Side-chain changes in a minibinder against an actinomycete ferredoxin

This site on a ferredoxin from Actinomycetes posed a mixed chemical problem. Methionine, isoleucine and proline offered nonpolar surface, but they lay among acidic side chains, serines and exposed loop backbone. A binder covering such a surface has to bury the greasy parts without stranding polar groups away from water or a partner.

Target sequence: MSDTQWRLEVDRHLCISSGMCVGIAPDHFELEGDGSHATADVVDQDEAVVDAAESCPVEAIRVLSAASGDLVAPAD

Starting binder, 79 residues: RAFVRAHRRFARIVARKPGPEAAENARLMMEAADRMEARLDRNPGLSAELMRRSVAVEQAVLKGPISGSELRELYRFLQ

This is the structural model for those sequences.
Amino acid sequence: MSDTQWRLEVDRHLCISSGMCVGIAPDHFELEGDGSHATADVVDQDEAVVDAAESCPVEAIRVLSAASGDLVAPAD
Amino acid sequence: RAFVRAHRRFARIVARKPGPEAAENARLMMEAADRMEARLDRNPGLSAELMRRSVAVEQAVLKGPISGSELRELYRFLQ
Repeated sequence: MSDTQWRLEVDRHLCISSGMCVGIAPDHFELEGDGSHATADVVDQDEAVVDAAESCPVEAIRVLSAASGDLVAPAD
Repeated sequence: RAFVRAHRRFARIVARKPGPEAAENARLMMEAADRMEARLDRNPGLSAELMRRSVAVEQAVLKGPISGSELRELYRFLQ
């Protein structure tokens, strides 16, 4: 597992079908049922994923360093 | 108040888009976030309505290029 990869977490219980994450990062997210879902749990670094996490109105998406577990997005 | 922070974050993403209206649209969205926050400070019960409307604006902006006048029209609920 590389220091350059990120892990995506989506809280489906907090998620709403806003479409923001899919509109911003269509390669990394899809809407399923009544929430957003990451298409892959571990991804190479991509600014689009950070943008999606930061634009979520309920902050249901977290981006973490795969190596350290540190929170990458959303930043406070 | 998470949706207000998200709206400001999205405004910064809009500012990075190519084109002559990116900076102006981002500015309009930042001003709208300030107005929504002020309304919530006075009346926290507006949270659900303001979140719904802010998301609708964001969705419209994601659909494609939008003029400053179109964006101002979308924010008429803050007038």

Every structure and outcome here came from computational prediction, and none was measured in an assay. Each mutant was made from the best design at that point, called the parent, and compared with it.

1. The first mutant combined A6T and R9P in helix 1 with Q59L in helix 3. A6 had rested on target S55, R9 had engaged target E54, E59 and A75, and Q59 had hydrogen-bonded to the backbone of target S18. For these changes, predicted binding was steady, and the parent stayed. T6 added contacts with target C56 and P57, including a hydrogen bond to the C56 backbone. P9 touched only target E54, and L59 lay against target S18 and M20. New packing may have offset the lost polar interactions.

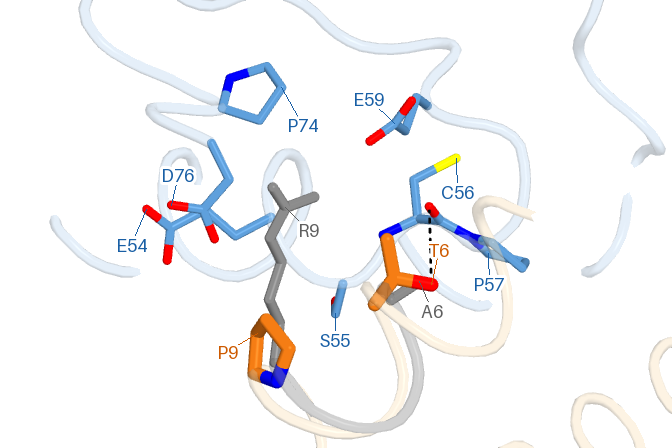
A6T and R9P near target E54, S55, C56, P57 and E59, with old side chains gray, new ones orange and target residues blue. Each close-up shows one of several predicted models, with close polar atoms joined by dashes; the text follows the consensus of the predictions, so the two can differ.

2. R9N, F10Y and R16Y all fell in helix 1. R9 had formed a salt bridge with target E59, F10 had covered target M20 and I24, and R16 had paired with target E47 and D51. Following these changes, modelled binding was essentially unaltered, and none was kept. N9 hydrogen-bonded to the backbone of target E54, Y10 covered the same patch as before, and Y16 found no lasting partner. The salt bridges appeared dispensable in this combination.

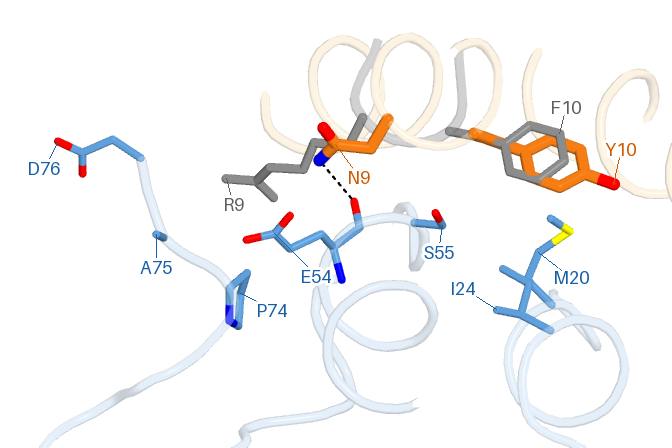
R9N and F10Y with target M20, I24, E54 and S55.

3. R9N was then made alone, replacing the arginine that had reached target E54, E59 and A75. Predicted affinity turned out about the same, so the parent stood. Asparagine stayed against target E54 and bonded to its backbone, which perhaps compensated for the longer-reaching contacts it gave up.

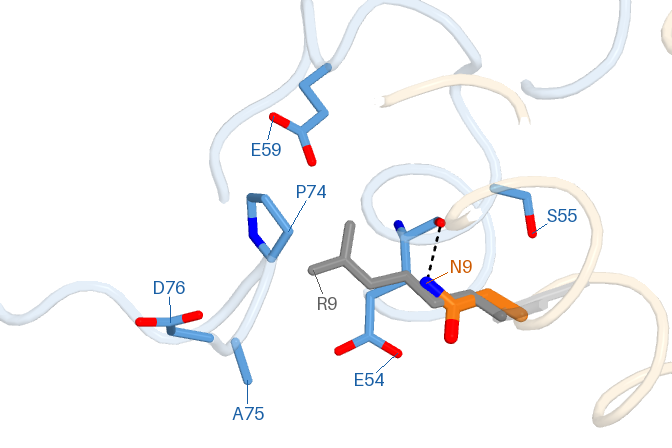
R9N with target E54, E59 and A75.

4. F10W enlarged the ring lying on target M20 and I24, while E58S shortened a helix 3 residue that also touched M20. Computed affinity was maintained, and neither change was adopted. W10 additionally reached target S55, and S58 still met target M20. The pair was probably tolerated because the nonpolar patch stayed covered.

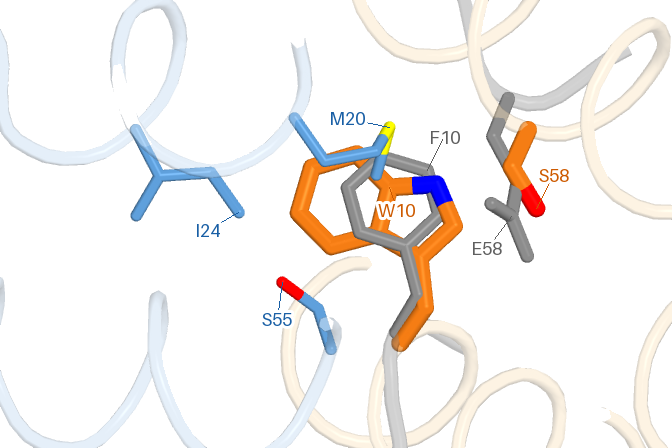
F10W and E58S with target M20, I24 and S55.

5. A2P replaced an alanine at the start of helix 1 that had leaned on target E59. The change improved predicted binding, and this mutant became the parent. P2 kept that contact, and binder R9 gained a hydrogen bond to the backbone of target E54. Proline often suits the first turn of a helix and may have steadied this one.

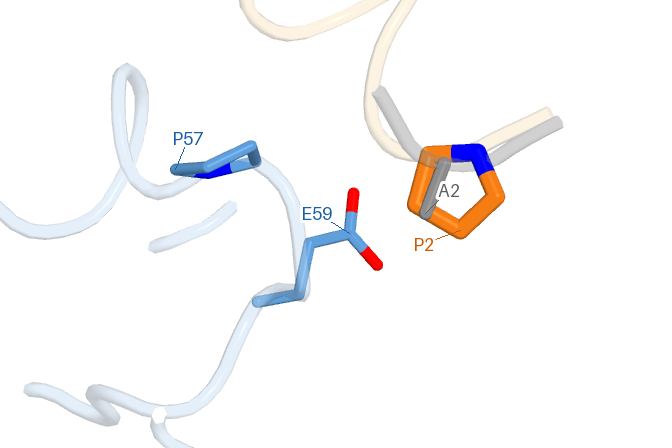
A2P with target P57 and E59.

6. F3H, A6S and L62V came together. F3 had lain against target P57 and shared a backbone hydrogen bond with it, A6 had touched target S55, and L62 had covered target M20 and G23. For this mutant, predicted binding was higher, and all three changes were carried forward. H3 retained the backbone bond but not the packing, while S6 and V62 kept their predecessors' partners. The contacts did not explain the gain or single out one change.

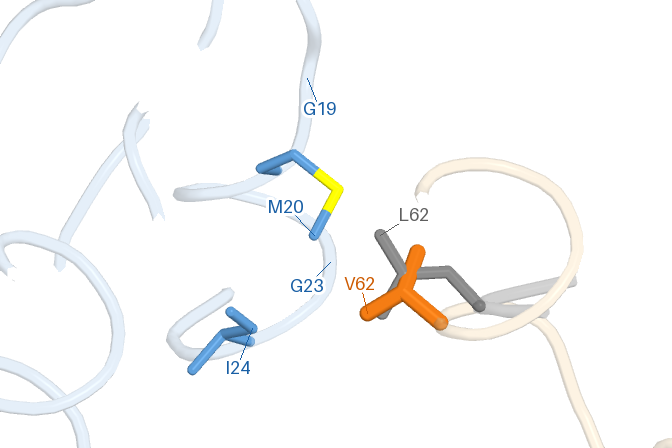
L62V with target G19, M20, G23 and I24.

7. R12H altered a helix 1 residue with no stable target contact, and V62A trimmed the side chain over target M20 and G23. Following these changes, predicted binding was sharply reduced, and both were dropped. The binder could no longer be placed reliably on the target. Alanine may have been too small to cover the patch, although losing a positive charge near an acidic protein could also have mattered.

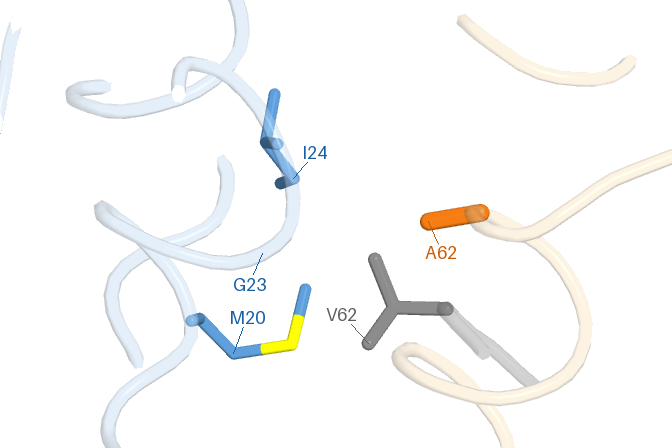
V62A with target M20, G23 and I24.

8. E58R reversed the charge of a helix 3 residue resting on target M20. Modelled affinity turned out lower, and the parent kept E58. R58 still touched M20, reached target P57 and hydrogen-bonded to the backbone of target S55. These added contacts did not account for the loss, though confining a long, charged side chain beside nonpolar groups may have been costly.

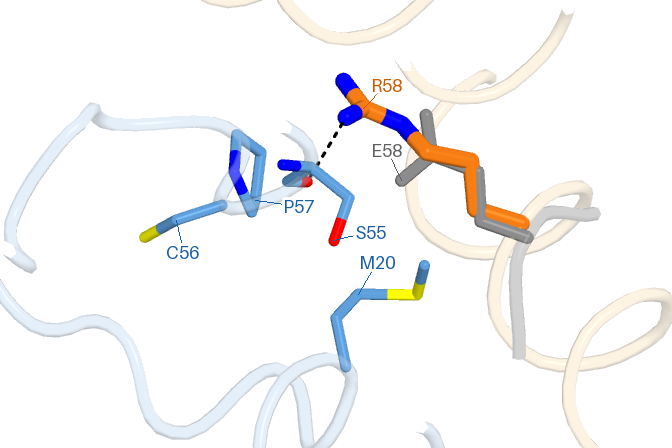
E58R with target M20, S55, C56 and P57.

9. R9K exchanged one basic residue for another. In this parent, R9 had lain against target E54, bonded to its backbone and paired with target E59. Predicted affinity improved, and K9 was kept. Lysine formed its salt bridge with target E54 instead and hydrogen-bonded to the backbone of target A75. Since asparagine had been tolerated here, as had proline in combination, the gain suggested a well-placed lysine more than a strict need for charge.

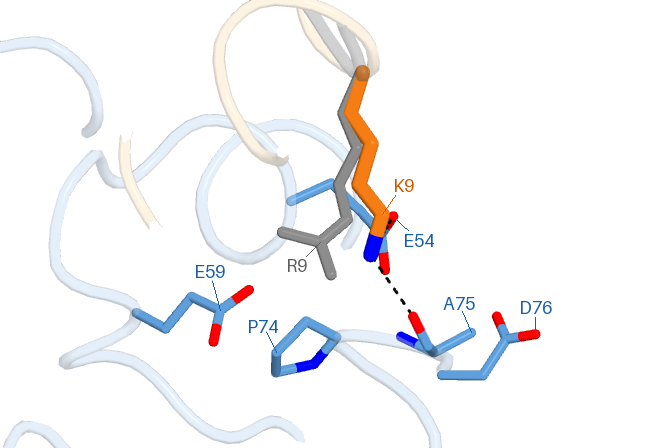
R9K with target E54, E59 and A75.

10. K17R and N43R put arginines at two binder loop positions that had no persistent contact with the target. The pair strengthened predicted binding and passed into the parent. Neither arginine acquired a steady partner, so direct contacts offered no explanation. The extra positive charge from N43R may have favored the acidic target, or the loops may have supported the helices differently.

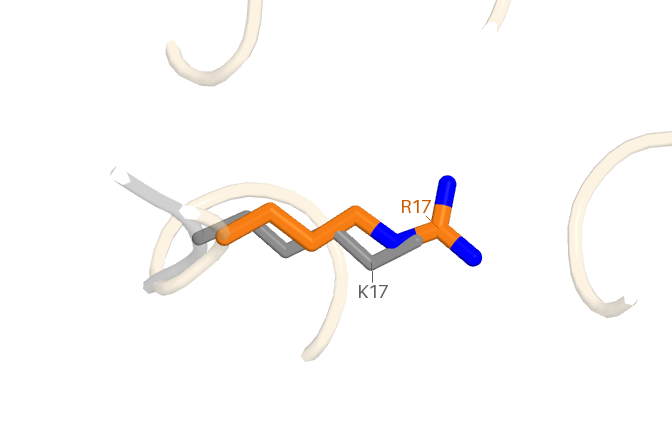
K17R, with no target residue close enough to be drawn.

11. V62L restored the original leucine where valine by now touched target M20, G23 and I24. For this change, computed binding was lower, and valine stayed. Leucine met M20 and G23 but missed I24. This isolated comparison suggested that the compact, branched valine fitted the target helix more closely.

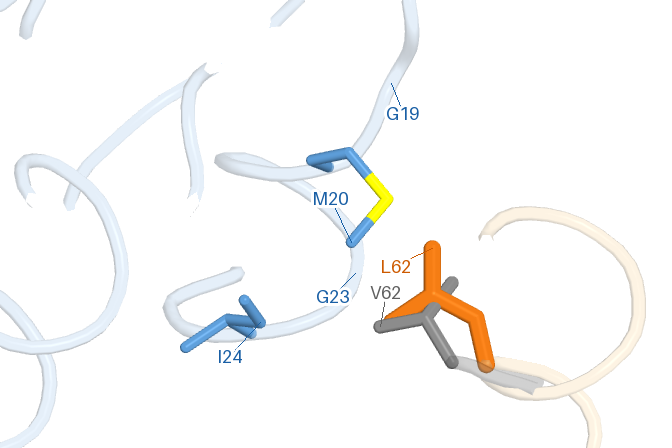
V62L with target G19, M20, G23 and I24.

12. E58Y placed an aromatic ring where glutamate had rested on target M20. Following this change, predicted binding was greatly reduced, and the mutant was set aside. No dependable bound arrangement emerged. Taken with the arginine result and the tolerance of serine in mutant 4, this pointed to limited room at binder position 58.

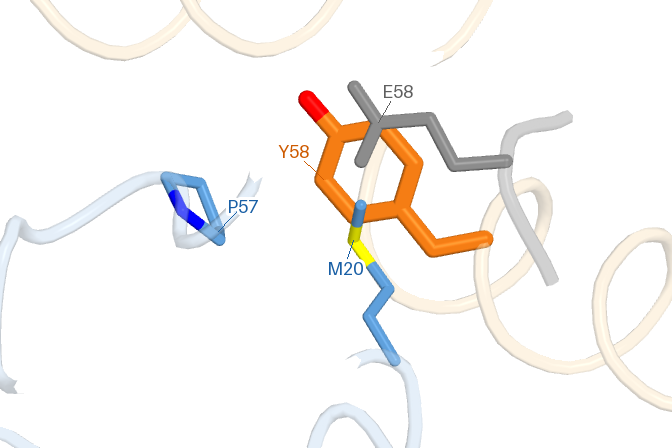
E58Y with target M20 and P57.

13. R5M replaced the arginine paired with target E59, and F10Y added a hydroxyl to the ring on target M20, I24 and S55. Predicted affinity turned out far lower, and the parent was retained. M5 only grazed target D76, Y10 kept the ring's contacts, and binder M51 lost touch with target I16. The missing salt bridge was the likelier cause, since F10Y had been tolerated in mutant 2, but R5M was never tested alone.

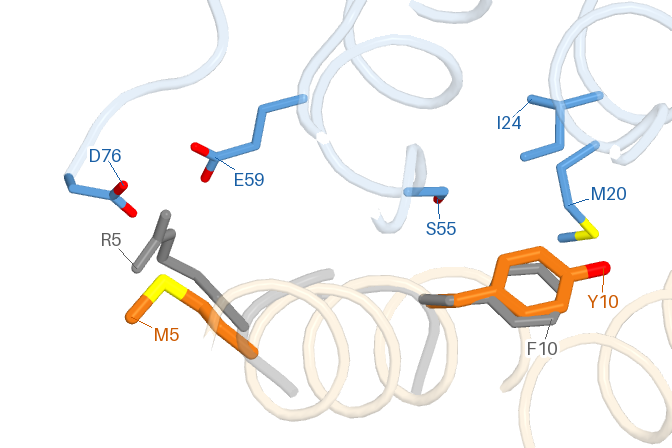
F10Y and R5M with target M20, I24, S55, E59 and D76.

14. Q59L, this time alone, removed the amide that had hydrogen-bonded to the backbone of target S18. Modelled affinity worsened, so Q59 remained. Leucine settled against target G19 and M20, binder M51 reached target P57, and binder V62 lost target M20. The new packing apparently did not repay these losses, a cost that the accompanying changes or different parent may have hidden in mutant 1.

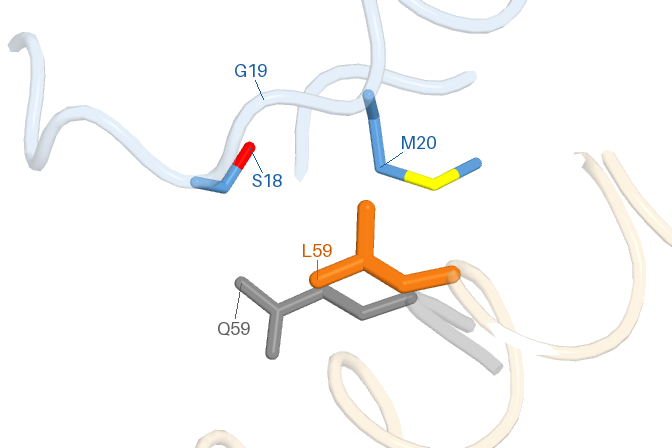
Q59L with target S18, G19 and M20.

15. S6T added a methyl group to the residue on target S55, and K63A shortened a helix 3 lysine with no regular target partner. The changes improved predicted binding, and both were carried forward. T6 spread across target S55, C56, P57 and E59, although binder P2 lost target E59 and binder H3 lost its hydrogen bond and packing with target P57. Threonine's broader fit plausibly helped, but its share could not be separated from that of K63A.

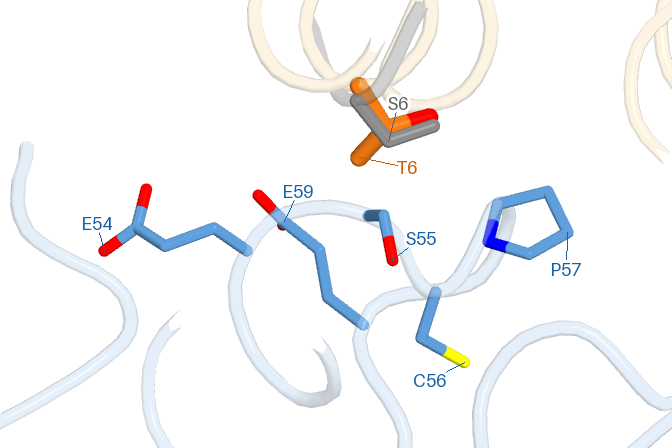
S6T with target S55, C56, P57 and E59.

16. K9Y, R16Y and E58I replaced three charged residues. K9 had engaged target E54 and A75, R16 had paired with target E47 and D51, and E58 had touched target M20. For this mutant, predicted binding was much lower, and it was discarded. Its position on the target was too uncertain to assign contacts. Losing both basic side chains, crowding position 58, or the two together could have been responsible.

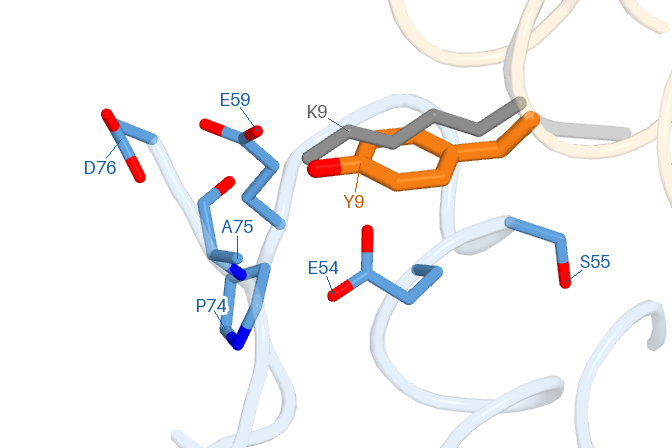
K9Y, laid onto the parent's pose, with target E54, E59 and A75.

17. Q59N shortened by one methylene the side chain bonded to the backbone of target S18. Following this change, computed binding was reduced, and glutamine stayed. N59 preserved the bond, and binder H3, M51 and V55 gained contacts with target P57, I16 and S18, respectively, but binder V62 lost target I24. The shorter reach may have pulled helix 3 into a less favorable position.

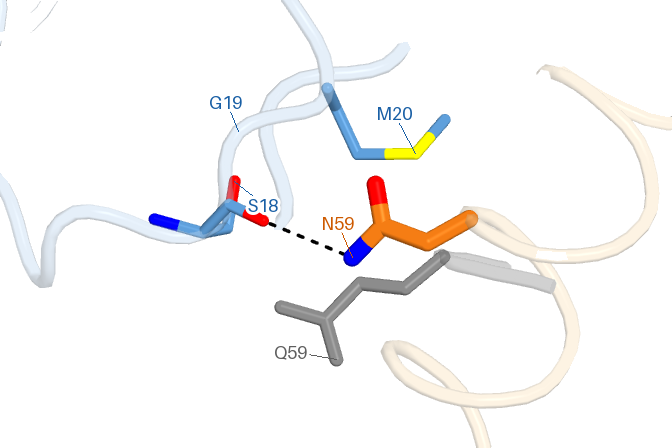
Q59N with target S18, G19 and M20.

18. R5K changed the partner of target E59, and I13Y enlarged a helix 1 residue lying on target D51. Predicted affinity turned out lower, and neither change was kept. K5 preserved the salt bridge, and Y13 touched target I24 as well as D51, while binder T6 lost target S55 and binder V62 lost target I24. The ring may have displaced the valine, or the shorter lysine may have shifted helix 1.

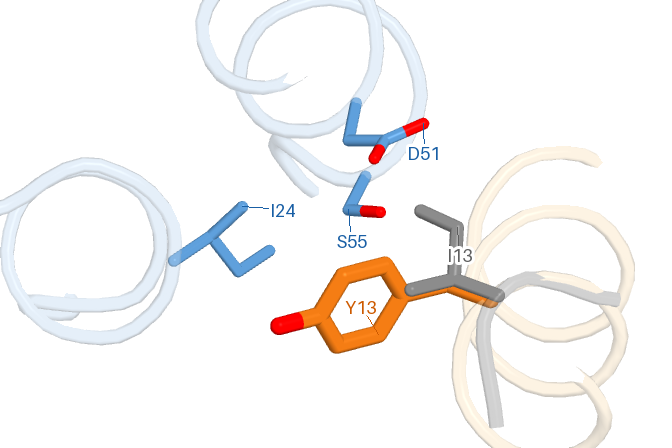
I13Y with target I24, D51 and S55.

The best design overall was mutant 15, which differed from the start by A2P, F3H, A6T, R9K, K17R, N43R, L62V and K63A. It was predicted to bind far better than the starting binder, and its interface was modelled with confidence.

Final sequence: RPHVRTHRKFARIVARRPGPEAAENARLMMEAADRMEARLDRRPGLSAELMRRSVAVEQAVVAGPISGSELRELYRFLQ

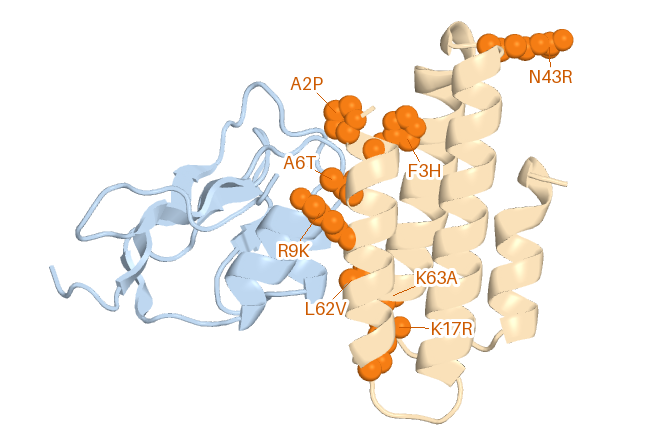
The whole final complex, with the target pale blue, the binder pale orange and side chains that differ from the start as orange spheres.

The predictions favored a binder whose helix 1 presented basic side chains to the target's acids: R5 to E59, K9 to E54, and R16 to E47 and D51. Lysine outperformed arginine at position 9, while the case for R5 rested on combined changes, and R16 was replaceable in one early mutant. Between these charges, the favored design used a small, branched T6 against target S55 to P57, an aromatic ring at position 10 over target M20 and I24, and I13 against target D51. Proline at position 2 also helped, as did the two loop arginines taken together.

On helix 3, the predictions favored close fit: valine at position 62 over target M20, G23 and I24, and glutamine at position 59, with both the amide and the length to suit the backbone of target S18. Binder E58 on target M20 and the unvaried V55 on target P57 completed that face. The single changes to avoid were arginine or tyrosine at 58, leucine or asparagine at 59, and leucine at 62. Combinations that removed the charge at 5, cut 62 to alanine, or neutralized 9, 16 and 58 together were strongly disfavored. Added positive charge or extra contacts did not by themselves ensure better predicted binding, and each side chain had to suit the space it occupied.